Mutations in a nanobody against the Amycolatopsis YbaB/EbfC DNA-binding family protein

Target, the YbaB/EbfC family protein: MSYQDELYHLAREIDATVAAVEQAATGAARNRVTWMLPGELGSVTVTGAGELVDVSVDVAAMKDYSTASLSRQLLLGIQRAEETAARRFETAIAAVRDEERLV

Starting nanobody, numbered sequentially along the chain: QVQLQESGGGLVQAGGSLRLSCAASGSISSLDYMGWYRQAPGKQRELVAVIDDGNTLYADSVKGRFTISRDNAKNTVYLQMDSLRPEDTAVYYCNAVSNDGNSSSYWGQGTQVTVSS

The predicted pose of the binder on its target:
Amino acid sequence: MSYQDELYHLAREIDATVAAVEQAATGAARNRVTWMLPGELGSVTVTGAGELVDVSVDVAAMKDYSTASLSRQLLLGIQRAEETAARRFETAIAAVRDEERLV
Amino acid sequence: QVQLQESGGGLVQAGGSLRLSCAASGSISSLDYMGWYRQAPGKQRELVAVIDDGNTLYADSVKGRFTISRDNAKNTVYLQMDSLRPEDTAVYYCNAVSNDGNSSSYWGQGTQVTVSS
């Protein structure tokens, strides 16, 4: 039995998985997800990698909420958008690793 | 397509408790947020509490006295209101938000909570 053959195959599987993960990450960074905030306050836009790129607040909502309420809802929405993007990315990476594995 | 129905409001003396419920019905795929907002006459609508899959957010004025919870199997959100004060008097509105595909926000008709001194 060749122990070096097992290590070689493992190294190639790791290399393929790393390449697929890097490609998925690059694709995620190009995508945009617009996420509606609670209370119809507005929306935030993040990349598929979870980076915040825009915040839009509805003018009508500004009249309906206090400054403190606006701030808290914005914070929650931004956190949720970033967490959701991270969770979707992790799921996509796990699927790429499963697809690349030998059975 | 989603309808929200609040219940559980009423008149209560200061120091008392109420539990609000809001049931979502209709064509529901998923609700990312559910929450409670309130508006007293002549005042701006304000956040009370919001819950998602794993996080809660409370207004400072209710933290420690109110508890939001959610039953995903029933698409229902609850607000347990303890140690009620006259300044909690307001119409309480349920809000739900779905971010699947075309984002949608839904509001209930509101339920009155009146706290007498």

All structures and binding outcomes here were computed, and none was checked by experiment.

1. N99T changed the binder's Asn99, in CDR3, which lay against target Trp35 and Met36 and hydrogen-bonded to the Met36 backbone. The mutation was predicted to be deleterious. Thr99 reached only Trp35, and binder Asp32 and Tyr33 lost their hold on that ring. The asparagine's backbone bond probably helped position both CDR3 and CDR1.

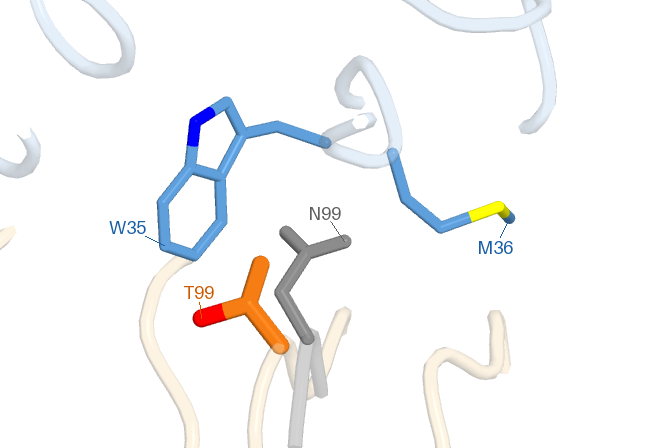
N99T beside target Trp35 and Met36, with the old side chain in gray, the new one in orange and target residues in blue. In every panel, a dashed line is a polar contact in that particular model; some don't hold up in repeat predictions, and the text doesn't count them.

2. N55T/L57Y/N99F was also made from the starting design. Binder Asn55 had no steady partner, Leu57 rested on target Arg72 and Leu76, and Asn99 held target Trp35 and Met36. Predicted affinity fell sharply. The complex could not be modelled reliably, so no contacts explained the loss, although removing the Asn99 amide may have contributed.

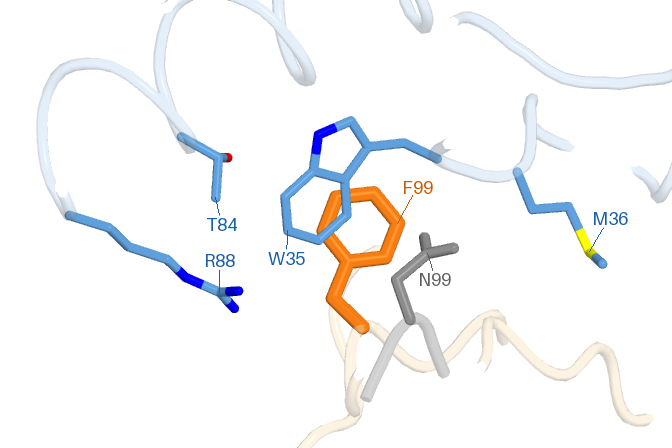
N99F with target Trp35, Met36, Thr84 and Arg88.

3. N55D/L57F altered two CDR2 residues, the unengaged Asn55 and the leucine lying on target Arg72 and Leu76. This mutant was predicted to bind more tightly and became the running best. Asp55 formed a salt bridge with target Arg80, while Phe57 covered Leu76 and Arg80 on the same helix. Either charge pairing or the broader ring could have supplied the gain.

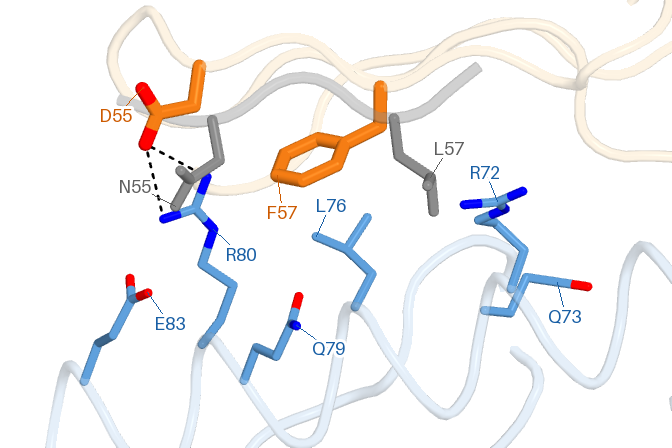
N55D/L57F with target Arg72, Gln73, Leu76, Gln79, Arg80 and Glu83.

4. S103Y replaced a CDR3 serine that touched target Met36. The result was a predicted loss. Tyr103 kept that contact and hydrogen-bonded to the backbone of target Thr34, but binder Asp32 and Tyr33 came away from target Trp35. The bulky ring apparently gained its local contacts at the expense of more useful ones.

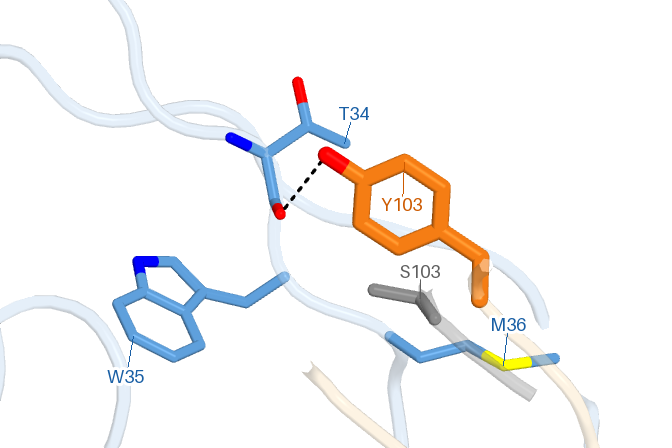
S103Y with target Thr34, Trp35 and Met36.

5. S30R/G54R/F57T changed binder Ser30 and Gly54, neither in steady contact, and Phe57, which lay on target Leu76 and Arg80. Predicted affinity rose, and all three mutations were carried forward. Arg54 leaned on target Arg80 and formed a salt bridge with target Glu83, while Thr57 met target Arg72. Both new arginines also approached the like charge of target Arg87. The salt bridge may have outweighed the repulsion, but no mutation was isolated.

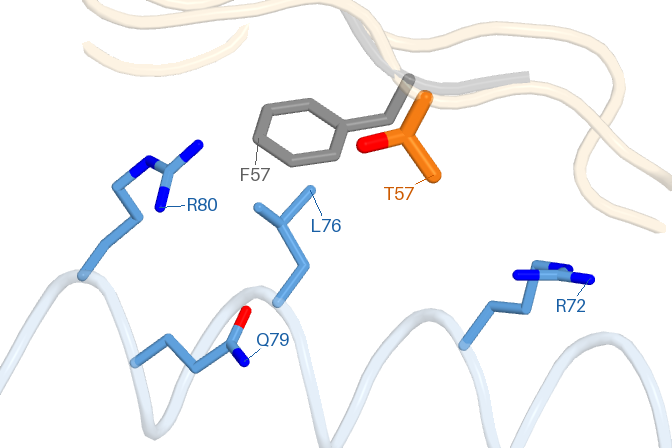
F57T with target Arg72, Leu76, Gln79 and Arg80.

6. Y33L replaced the CDR1 tyrosine that hydrogen-bonded to target Trp35 and touched target Leu37, Pro38, Leu76 and Arg80. The mutant was expected to be a weaker binder. Leu33 retained only Pro38, and the bridge from binder Arg54 to target Glu83 disappeared. Leucine presumably lacked the reach and polar tip that this site favored.

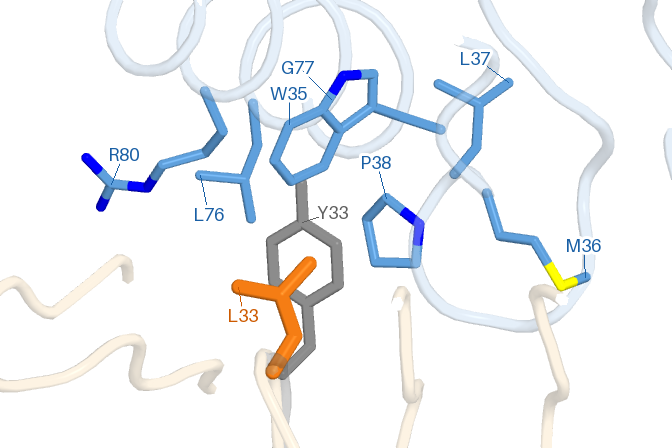
Y33L among target Trp35, Leu37, Pro38, Leu76 and Arg80.

7. S103P exchanged the binder serine beside target Met36 for proline. It was predicted to be beneficial and joined the running best. Pro103 still touched Met36, and binder Tyr37 gained a contact with target Asp64. Proline restricts the backbone, so it may have steadied CDR3 without the bulk of tyrosine.

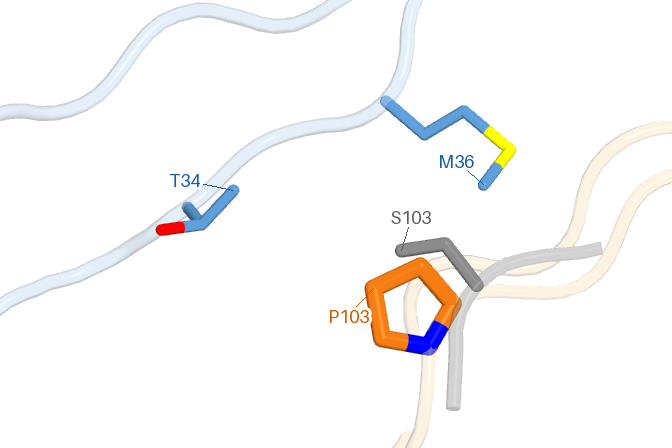
S103P with target Thr34 and Met36.

8. A59Y/V97M enlarged binder Ala59, which grazed target Ser69, and Val97, which sat on target Met36. Predicted affinity fell. Tyr59 reached target Ala68 and Met97 stretched along the target from Met36 to Glu40, but the nanobody shifted and its Tyr37 lost a hydrogen bond to target Tyr65. One or both larger side chains probably disturbed the fit.

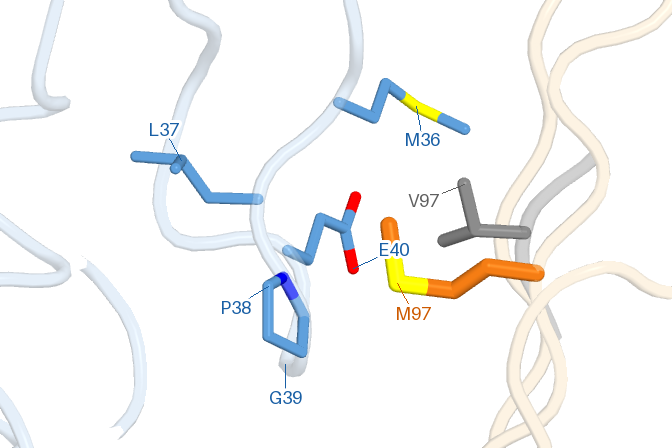
V97M along target Met36, Leu37, Pro38, Gly39 and Glu40.

9. N99L put leucine in place of the binder asparagine that contacted target Trp35 and bonded to the Met36 backbone. A large predicted loss followed. Leu99 touched only Trp35, from which binder Asp32 and Tyr33 again withdrew. Leucine is close to asparagine in size but has no polar group, which pointed to the amide as the important feature.

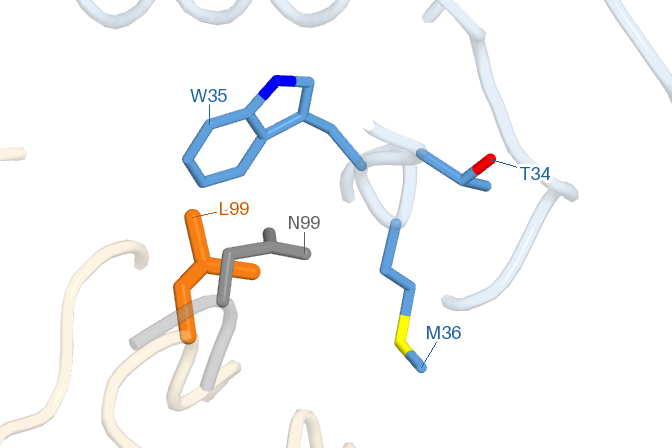
N99L with target Thr34, Trp35 and Met36.

10. Y33F/N95D changed binder Tyr33, which engaged target Trp35, Leu37 and Pro38, and Asn95, which hydrogen-bonded to the backbone of target Gly39. The mutant was predicted to bind far more weakly. No dependable binding geometry emerged to explain this. Each mutation removed a hydrogen-bond donor, and aspartate may also have placed an unwelcome charge against the target loop.

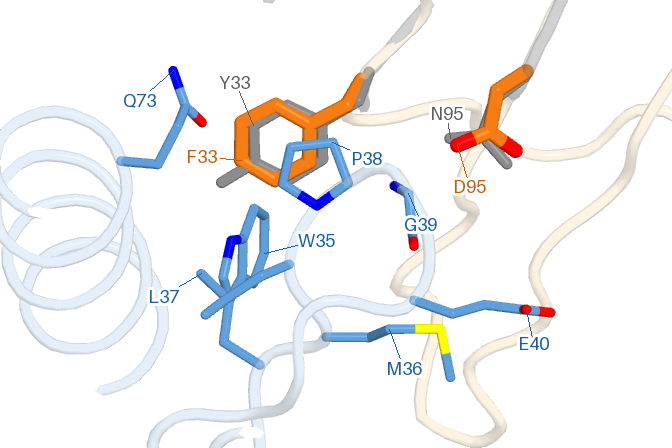
Y33F/N95D laid onto the earlier design's pose, with target Trp35 through Glu40 and Gln73.

11. T57W/N95M replaced binder Thr57, which touched target Ser69 and hydrogen-bonded to Arg72 and Gln73, and Asn95, the partner of target Gly39. The pair was predicted to be strongly deleterious. In a shifted complex, Trp57 rested on target Arg72 and Met95 on target Pro38, with none of the former hydrogen bonds. Added bulk seemed a poor substitute for those bonds, though the two effects could not be separated.

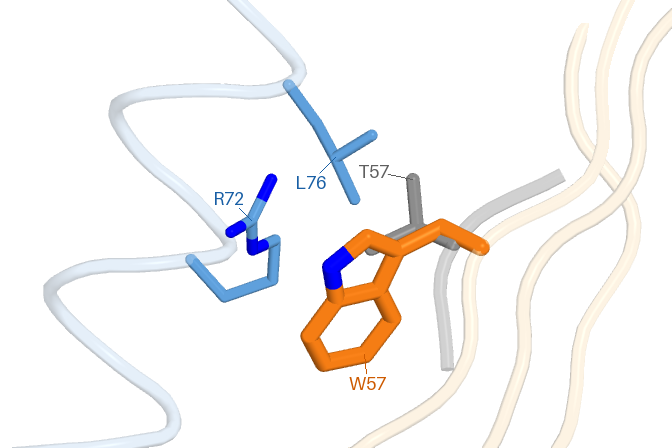
T57W with target Arg72 and Leu76, the old binder laid onto the new pose.

12. D32E lengthened the CDR1 aspartate that lay against target Trp35. Weaker binding was predicted. Glu32 merely brushed target Thr84, while binder Tyr33 left Trp35 for target Leu76 and Arg80. Since the charge was unchanged, the extra length was the likely cause.

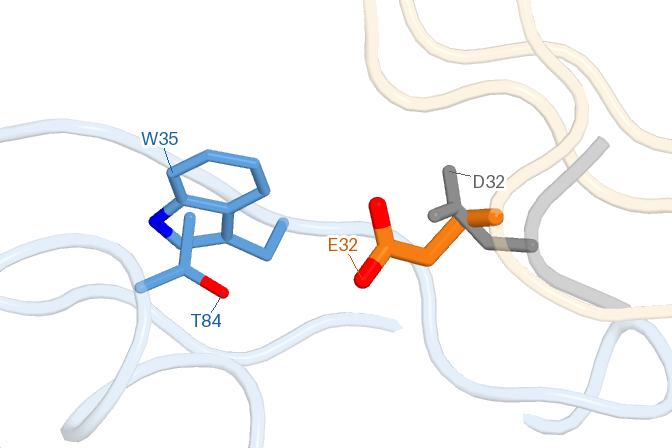
D32E with target Trp35 and Thr84.

13. Y33F/D55P changed binder Tyr33, hydrogen-bonded to target Trp35, and Asp55, which touched target Leu76 and paired with Arg80. This gave a predicted loss. Phe33 lay on target Pro38, Leu76 and Arg80, away from Trp35, and Pro55 found no lasting partner. Either missing polar interaction could have been responsible.

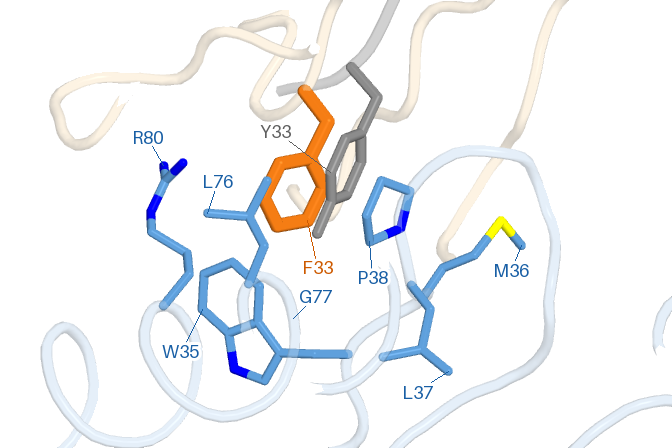
Y33F with target Trp35, Leu37, Pro38, Leu76 and Arg80.

14. Y33F alone removed the hydroxyl from the binder tyrosine beside target Trp35, Leu37 and Pro38. Predicted affinity fell. Phe33 touched target Leu37, Pro38, Leu76 and Arg80 but not Trp35, suggesting that the hydrogen bond held the ring in place. The loss was milder than with Y33F/N95D, which implicated N95D in that larger drop.

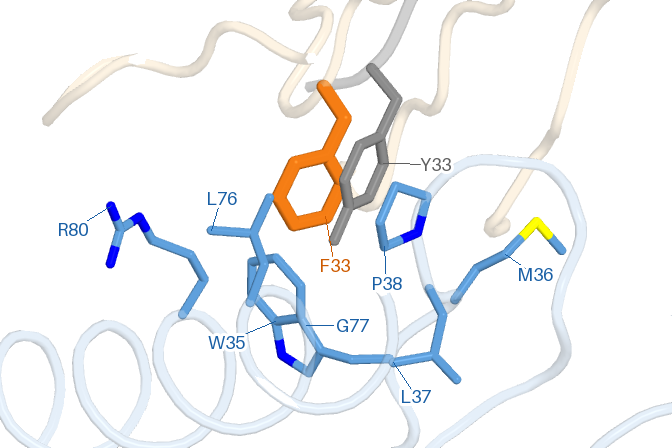
Y33F among target Trp35 through Pro38, Leu76, Gly77 and Arg80.

15. D32V/V50N altered binder Asp32, against target Trp35, and Val50, against target Pro38. The mutant was expected to be a weaker binder. Both new residues kept those partners, but binder Tyr33 no longer lay against Trp35, and binder Tyr37 lost its bond to target Tyr65. A polar amide may have suited the nonpolar proline ring poorly, although the contacts did not single out either mutation.

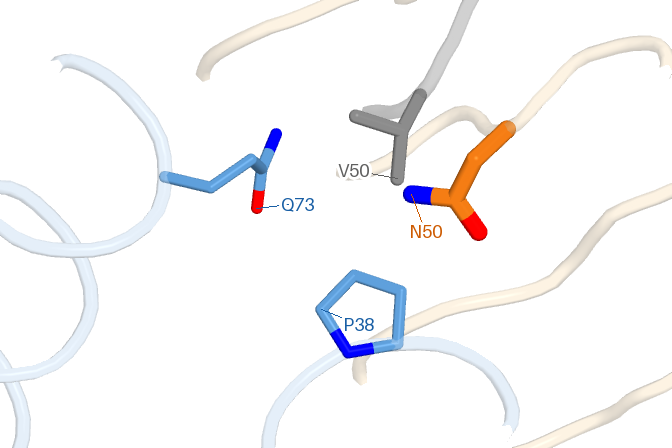
V50N with target Pro38 and Gln73.

16. Y33K/D55N/Y58V replaced binder Tyr33, bonded to target Trp35, Asp55, paired with target Arg80, and Tyr58, which only skimmed target Ser69. Predicted affinity fell steeply. The nanobody could not be placed with confidence, leaving its new contacts unknown. Losing the Tyr33 ring and making the surface more positive near the target's arginines were both plausible causes.

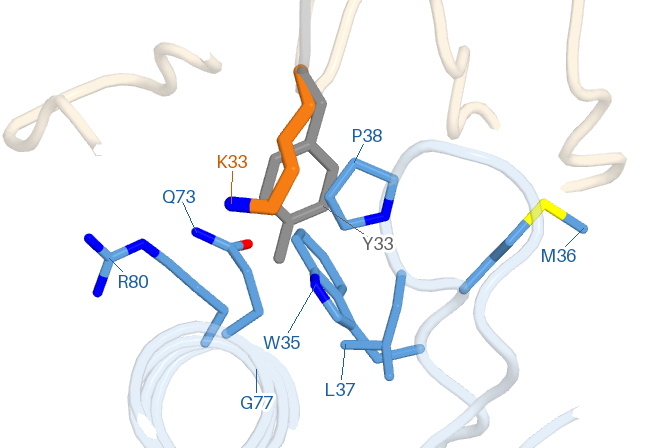
Y33K laid onto the earlier design's pose, with target Trp35 through Pro38, Gln73 and Arg80.

17. Y33L was tried again, now with Pro103 present and binder Tyr33 engaging target Trp35, Leu37 and Pro38. It was predicted to be deleterious here too. The nanobody moved, Leu33 touched target Pro38 and Arg80, and binder Asp32 lost Trp35. As with phenylalanine, nonpolar contact alone seemed unable to replace tyrosine.

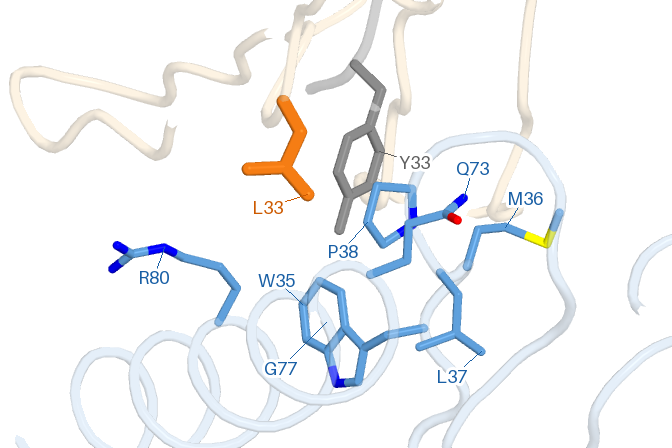
Y33L with target Trp35 through Pro38, Gln73 and Arg80.

18. D55G/T57L changed binder Asp55, which met target Leu76 and Arg80, and Thr57, which hydrogen-bonded to target Arg72 and Gln73. The mutant was predicted to bind more weakly. Gly55 scarcely reached Arg80, and Leu57 lay on Arg72 without hydrogen bonding. CDR2 had probably lost part of its polar grip on the helix, though each mutation's share was unclear.

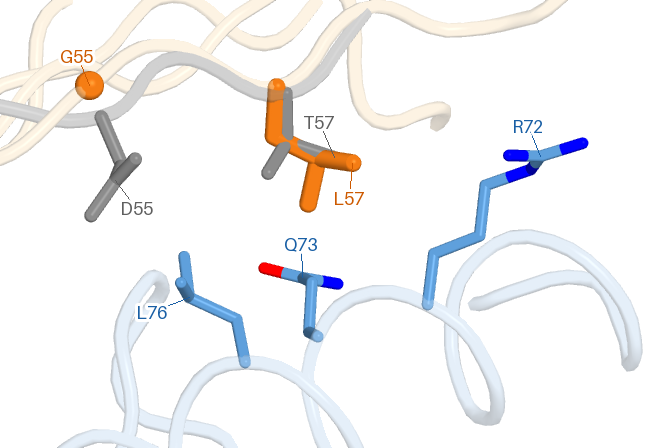
D55G/T57L with target Arg72, Gln73 and Leu76, the old binder laid onto the new pose.

The best design overall was mutant 7, which carried S30R/G54R/N55D/L57T/S103P. Its interface was modelled with confidence, and it was predicted to bind far more tightly than the starting nanobody.

Final sequence: QVQLQESGGGLVQAGGSLRLSCAASGSISRLDYMGWYRQAPGKQRELVAVIDDRDTTYADSVKGRFTISRDNAKNTVYLQMDSLRPEDTAVYYCNAVSNDGNPSSYWGQGTQVTVSS

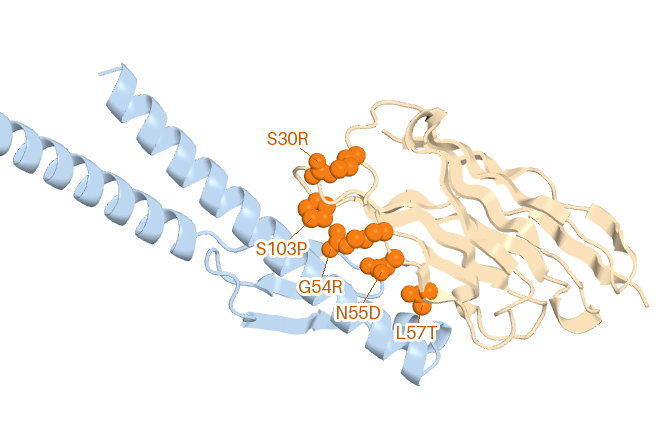
The final complex, with the target in pale blue, the binder in pale orange and side chains that differ from the start as orange spheres.

Along the target's strand and loop from Trp35 to Glu40, the predictions favored precisely placed hydrogen bonds. Single mutations gave the clearest support to binder Tyr33, with its ring and hydroxyl at target Trp35, the short Asp32 beside it, and the Asn99 amide at the target's Met36 backbone. Proline was preferred at binder position 103. Combined mutations suggested keeping Asn95 for the backbone of target Gly39, and compact valines at 50 and 97 for target Pro38 and Met36.

Along the target helix from Arg72 to Glu83, the predictions favored a polar CDR2 with complementary charges. Binder Asp52, Asp53 and Asp55 surrounded target Arg80, Arg54 paired with target Glu83, and Thr57 bonded to target Arg72 and Gln73, although none was tested alone. Binder Arg30 had no steady contact in the final model. Framework residues Tyr37, Gln44, Arg45, Leu47 and Trp107, never mutated, held the target around Gly39, Glu40 and Lys63 to Tyr65.

The predictions disfavored replacing binder Tyr33 or Asn99, lengthening Asp32 and placing tyrosine at 103. Mutants that removed the acid at 55 or added bulk at 95 or 97 also fared worse. New contacts generally did not pay when they came at the cost of the existing hold on target Trp35 and the neighboring backbone.